# Tuning a minibinder against a Pseudoalteromonas protein

The target is an Up-regulated in Daf-2 domain-containing protein from Pseudoalteromonas, and the binder is a 64-residue miniprotein.

Target sequence: MSKGNLNVSITNLTGETIYDVSFLHNYKNDAYNEGRTATIEKGETIGVGEVTFWTESENDAANFWWVQFEHFETYYASQLGKFNCELTIDDKTSDGAVRIIVTLDEMTVTPPVSDPKSTKIKATKR

Starting binder: SEEEYYEIVRKFFDEQIEKAKGRVLNMADLAKDFKAFAKENGYTKEERSVMWDILQDLFEEYLV

The site is a surface of strands edged by loops. On the strands, the target presents hydrophobic L24, Y32, W66 and Y75 among polar N26, D30, E34, R36 and Q68; its loops add N29, L80 and T124 to R126. The binder meets it with helix 2, the preceding loop and helix 3.

All structures and outcomes here are computed predictions, not experimental measurements. Each mutant is made from the leading design at the time, called the template, and replaces it only if predicted to bind better. Substitutions always refer to the binder.

## 1. K35M/E61L

If you make K35M/E61L in this binder, predicted binding goes down. In helix 2, methionine keeps the lysine's contact with target Y32 and reaches target D30, but offers that acid no positive charge. In helix 3, position 61 loses its backbone hydrogen bond to target K125. Either change could be responsible.

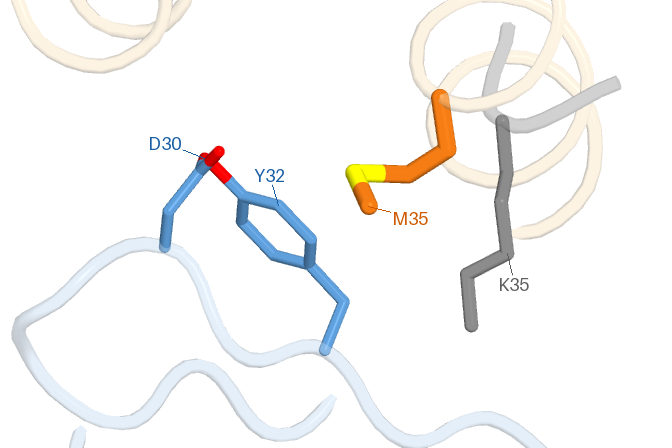
K35M beside target D30 and Y32, with the old side chain gray, the new one orange and target residues blue. In every panel, a dashed line is a polar contact in that particular model; only those that persist from model to model count as bonds in the text.

## 2. N26Y/D29Y

Under the N26Y/D29Y variant, the modelled interaction is essentially unaffected. Loop position 26, previously just grazing the target, now rests against its D20 and Q68. In helix 2, position 29 trades a salt bridge with target R36 for a hydrogen bond and packing. Gains and losses may cancel, and the template stays.

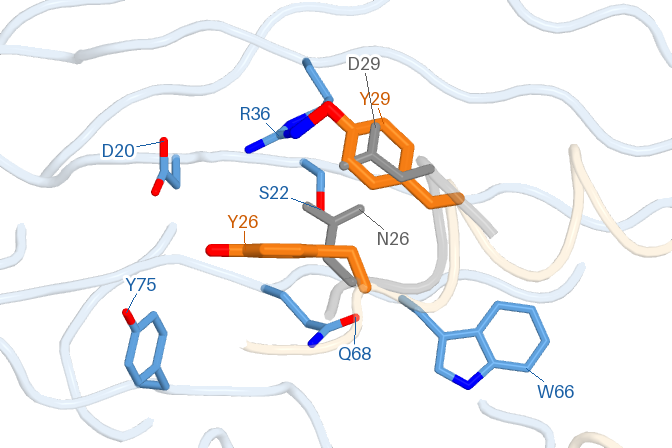
N26Y/D29Y near target D20, R36 and Q68.

## 3. A31L/F59H

The A31L/F59H pair greatly reduces predicted affinity. Binder A31, in helix 2, sits against target Y32, while F59, in helix 3, covers target W66 and L80. The mutant cannot be placed reliably, so crowding by leucine and the greater polarity of histidine are only possible explanations.

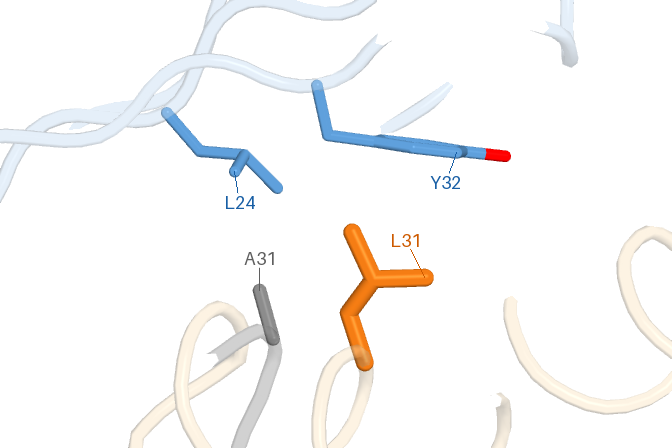
A31L with target L24 and Y32.

## 4. R10K/V64A

As a result of R10K/V64A, predicted affinity is gained. Position 10, in helix 1, has no lasting contact with the target as either residue, and terminal position 64 only brushes target K125 before and after. These contacts do not explain the gain. Both substitutions enter the template.

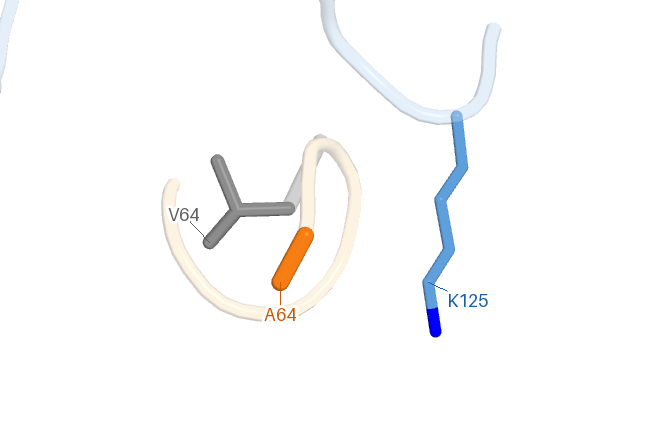
V64A next to target K125.

## 5. V24Y/A28M

Model output for V24Y/A28M: severely impaired binding. In the template, the binder's loop residue V24 lies against target Y75 and R126, and A28 in helix 2 meets target E34. Both replacements are larger and may not fit, but no dependable complex emerges to show this.

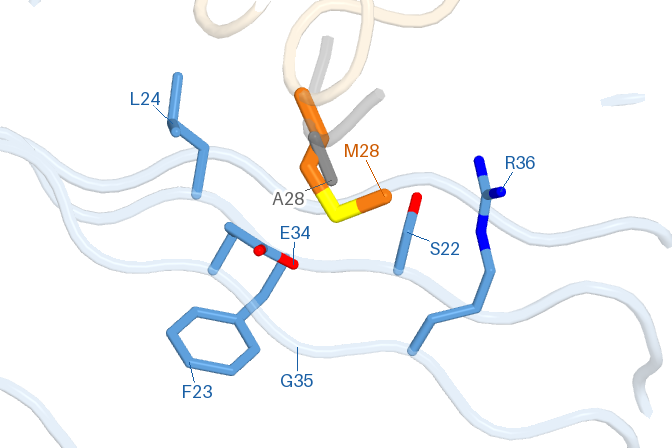
A28M near target L24, E34 and R36.

## 6. L25P/N26K

For the L25P/N26K variant, the computed strength of binding shrinks. Proline preserves the loop's backbone hydrogen bond to target Q68, and lysine adds a salt bridge to target D20. However, binder K32 loses target E34, and binder A31 loses its backbone hydrogen bond to target Y32. The altered loop may shift helix 2.

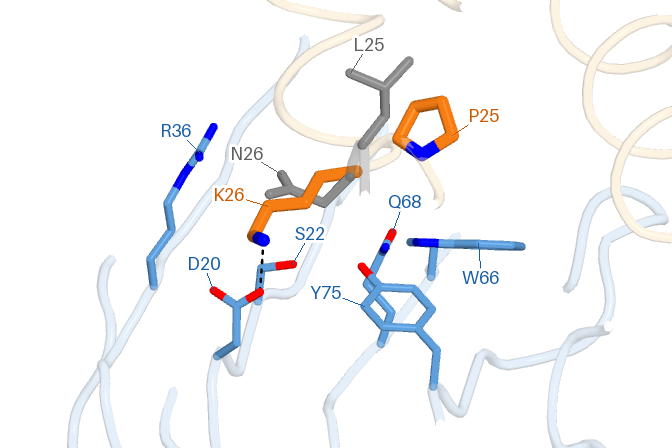
L25P/N26K near target D20 and Q68.

## 7. K35P/R48Y

If you make K35P/R48Y, predicted binding falls steeply. Position 35 lets go of target Y32, and proline probably distorts helix 2. Tyrosine 48, in helix 3, touches that same ring but gives up the arginine's salt bridge to target D30. Binder K45 picks up the bridge without rescuing the mutant.

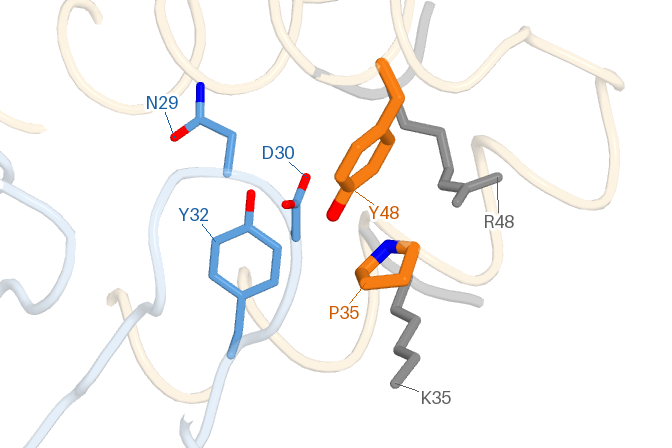
K35P/R48Y around target N29, D30 and Y32.

## 8. L25D/A64V

Under the L25D/A64V variant, the modelled interaction is strongly disfavoured. Aspartate keeps the backbone hydrogen bond to target Q68 and touches target R126, but neighbouring binder V24 loses both target Y75 and R126, suggesting a displaced loop. The restored valine 64 makes no stable contact, and its share of the loss is unclear.

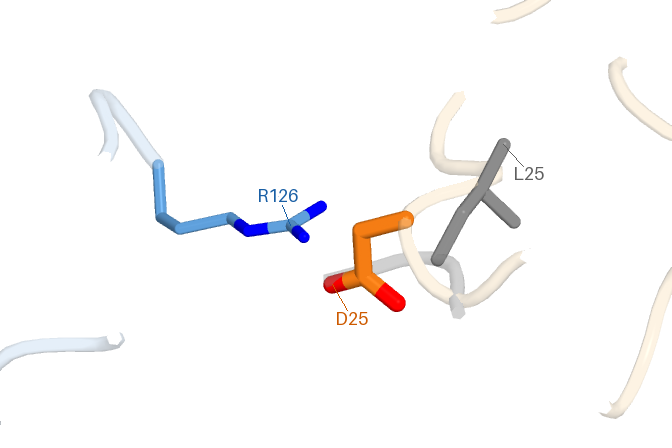
L25D beside target R126.

## 9. M27D/R48I

The M27D/R48I pair sharply reduces predicted affinity, and the binder finds no convincing placement. Binder M27, in helix 2, normally lies on target W66 and L80, a greasy surface where a carboxylate would be costly to bury. Isoleucine 48, meanwhile, cannot form the salt bridge to target D30.

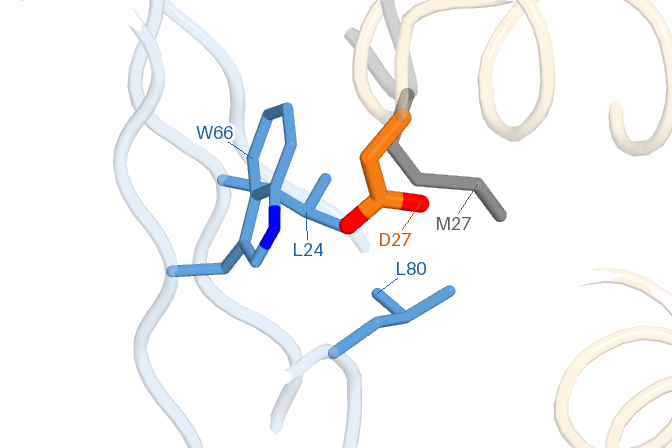
M27D facing target L24, W66 and L80.

## 10. S49A/L63F

As a result of S49A/L63F, predicted affinity is lost. Alanine 49, in helix 3, drops the serine's hydrogen bond to target N29. Near the end of that helix, phenylalanine 63 spreads across target Y75, Y76 and A77 and hydrogen-bonds to T124, but loses the leucine's backbone pairing with target K125. That pairing may matter more than the added surface.

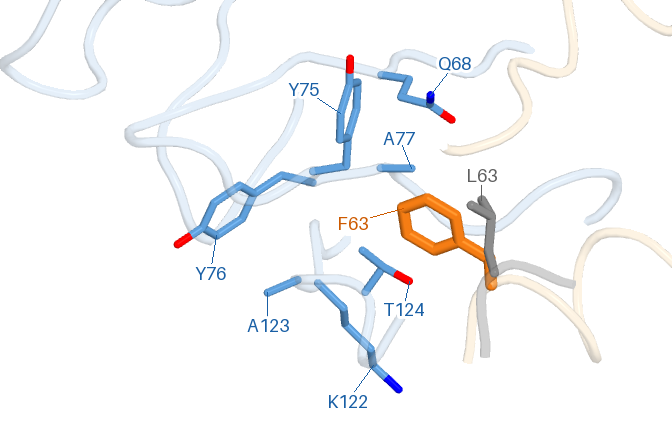
L63F among target Y75, Y76, A77 and T124.

## 11. D29E/A31Y

Model output for D29E/A31Y: far weaker binding, with no trustworthy bound structure. Glutamate retains the charge that pairs with target R36, although its reach is longer. Tyrosine puts a large ring where alanine sits close to target Y32, which makes it the likelier culprit, though the two are not separated.

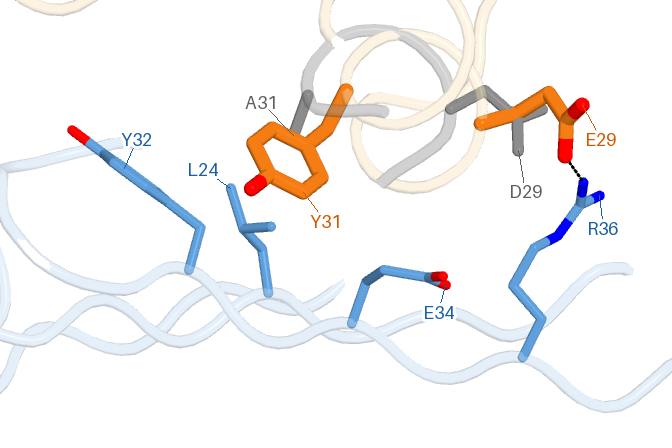
D29E/A31Y with target L24, Y32, E34 and R36.

## 12. A31V/F59Q

For the A31V/F59Q variant, the computed strength of binding shrinks drastically. Valine 31 leaves target Y32 for target L24 and L80. Glutamine 59 hydrogen-bonds to the backbone of target L80 but no longer covers W66. A polar bond is probably poor compensation for an aromatic ring on this hydrophobic patch.

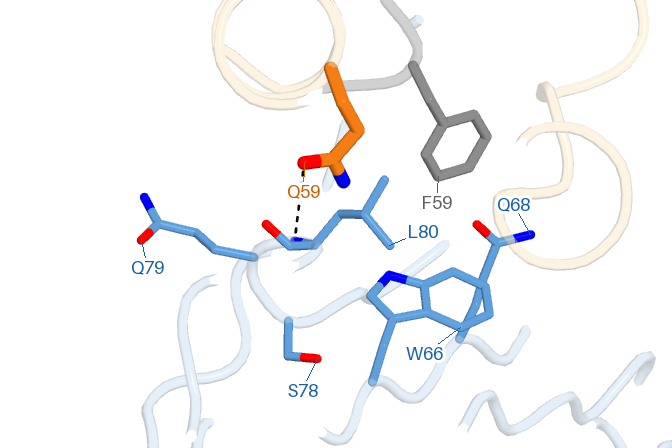
F59Q near target W66, Q68 and L80.

## 13. S49N/Q56L

If you make S49N/Q56L, predicted binding goes down a long way. Asparagine 49 still touches target N29, but without the hydrogen bond. Position 56 moves from target L80 to W66, while binder M27 loses target L80 and binder W52 loses target D30. Helix 3 may be seated differently, despite leucine's apparently suitable chemistry.

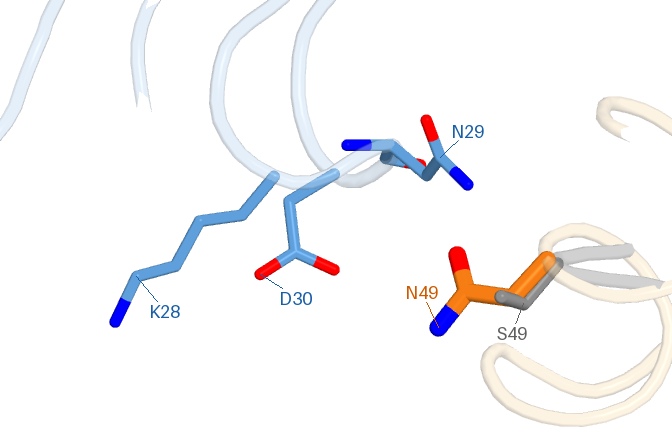
S49N beside target K28, N29 and D30.

## 14. A31G/A64V

Under the A31G/A64V variant, the modelled interaction is heavily disfavoured. Glycine 31 loses the backbone hydrogen bond to target Y32 and scarcely reaches its ring, while position 64 still only skims target K125. Glycine also tends to destabilize helices, so position 31 may need a small side chain without tolerating the absence of one.

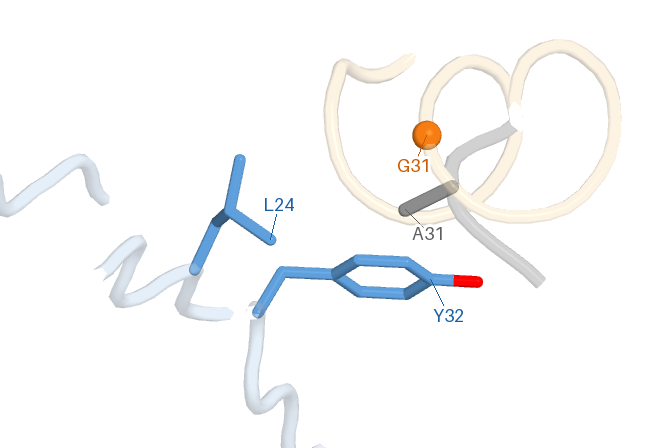
A31G with target L24 and Y32.

## 15. A31F/Y62D

The A31F/Y62D pair cuts predicted affinity severely. Phenylalanine 31 contacts target L24 and Y32 but lacks the alanine's backbone hydrogen bond. In helix 3, aspartate 62 gives up the tyrosine's packing and backbone hydrogen bond with target R126. An opposite charge does not guarantee a salt bridge, and none appears here.

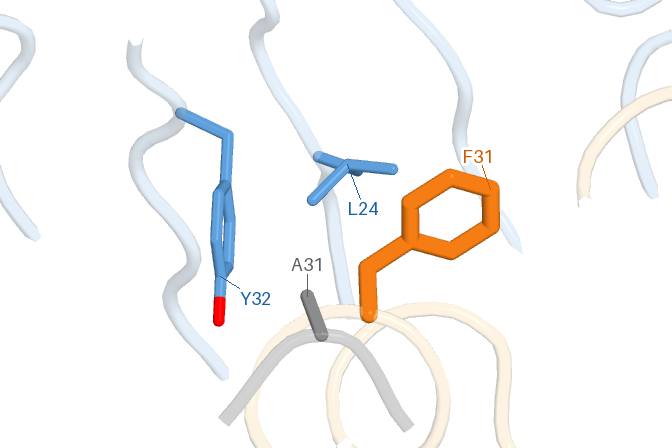
A31F against target L24 and Y32.

## 16. S49A/F59Y

As a result of S49A/F59Y, much predicted affinity is lost. Alanine 49 touches target N29 without hydrogen-bonding. Tyrosine 59 keeps target L80 but leaves W66 and hydrogen-bonds to target Q68, while binder L25 loses its own backbone bond to Q68. The new hydroxyl may compete with the loop for that partner.

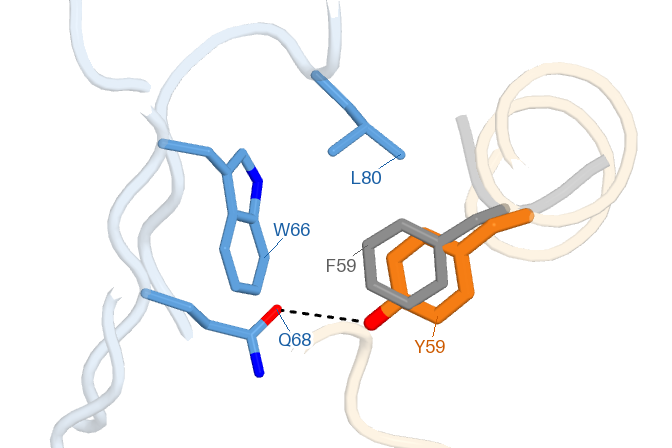
F59Y among target W66, Q68 and L80.

## 17. A31V/W52T

Model output for A31V/W52T: greatly impaired binding. Binder W52, in helix 3, spans target L24, N26, N29, D30 and Y32, an area threonine is too small to cover. Valine adds a branched side chain at the close contact with target Y32. The complex is too uncertain to reveal new contacts.

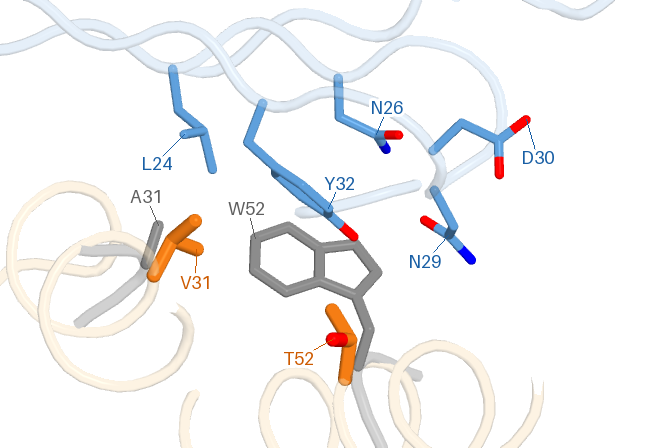
A31V/W52T with target L24, N26, N29, D30 and Y32.

## 18. S49A/W52F

For the S49A/W52F variant, the computed strength of binding grows. Phenylalanine 52 keeps only target Y32, shedding the tryptophan's hydrogen bonds to target N26 and N29, and alanine 49 hardly reaches that asparagine. Binder R48 loses its bridge to target D30, which binder K45 now contacts.

Fewer contacts do not readily explain a gain, although a smaller ring may settle more easily against target Y32. S49A also appears in two weaker mutants, which points toward W52F without isolating it. This mutant becomes the template.

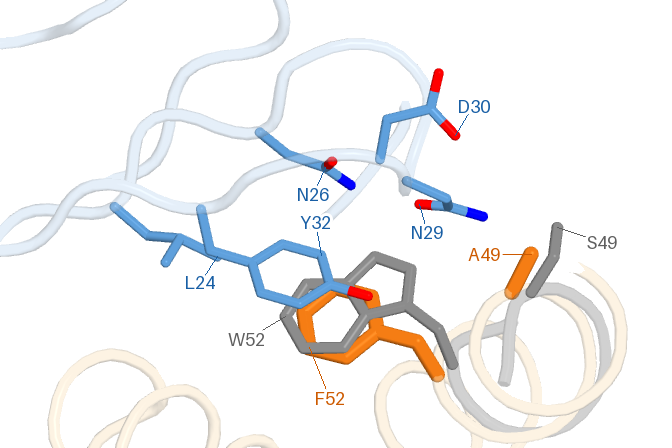
S49A/W52F with target L24, N26, N29, D30 and Y32.

## 19. D57G/F59Y

If you make D57G/F59Y, predicted binding drops sharply. Position 57 stays clear of the target, though glycine may loosen helix 3. Tyrosine 59 again leaves target W66 and bonds to Q68, and binder L25 again loses its bond there. Seeing this with two different partner substitutions strengthens the case against the hydroxyl.

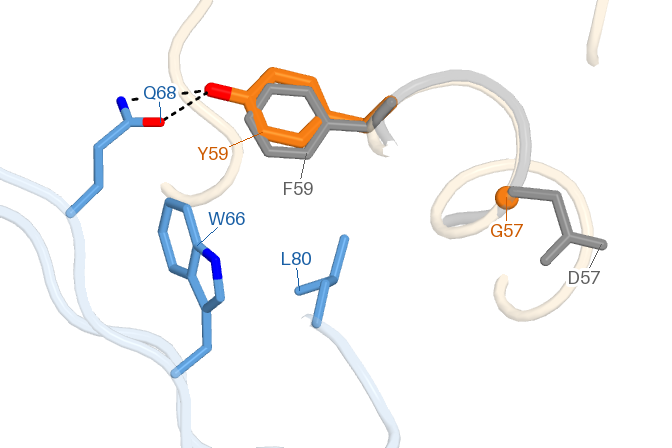
D57G/F59Y, showing target W66, Q68 and L80.

## The resulting design

The best design is mutant 18, which carries R10K/S49A/W52F/V64A. It is predicted to bind far better than the starting binder, with a confidently modelled interface.

Final sequence: SEEEYYEIVKKFFDEQIEKAKGRVLNMADLAKDFKAFAKENGYTKEERAVMFDILQDLFEEYLA

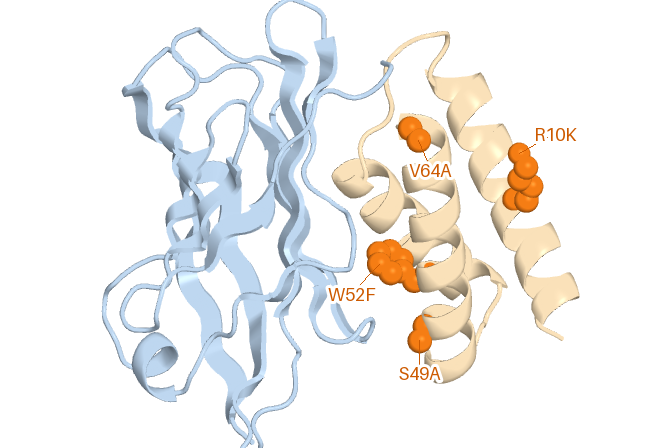
The final complex, with the target pale blue, the binder pale orange and side chains that differ from the start as orange spheres.

## What this target wants

The predictions favor hydrophobic cover for target W66 and L80, supplied by binder M27 and F59, with Q56 and E60 alongside L80. Target Y32 is best served by binder F52 and K35, with alanine kept at 31. Because substitutions come in pairs, these preferences remain inferences.

Around that core, the favored design pairs binder D29 with target R36, binder K45 with target D30, and binder D53 with target N29. An uncharged tyrosine at 29 appears tolerable, at least alongside N26Y. Binder V24 rests on target Y75 and R126, and backbone hydrogen bonds tie binder L25, Y62 and L63 to target Q68, R126 and K125, respectively.

The predictions argue against anything larger or smaller than alanine at 31, polar groups at 59, acids at 25, 27 or 62, a small residue at 52, and proline or glycine within the helices. They also discourage adding bulk or new bonds at the expense of those backbone hydrogen bonds.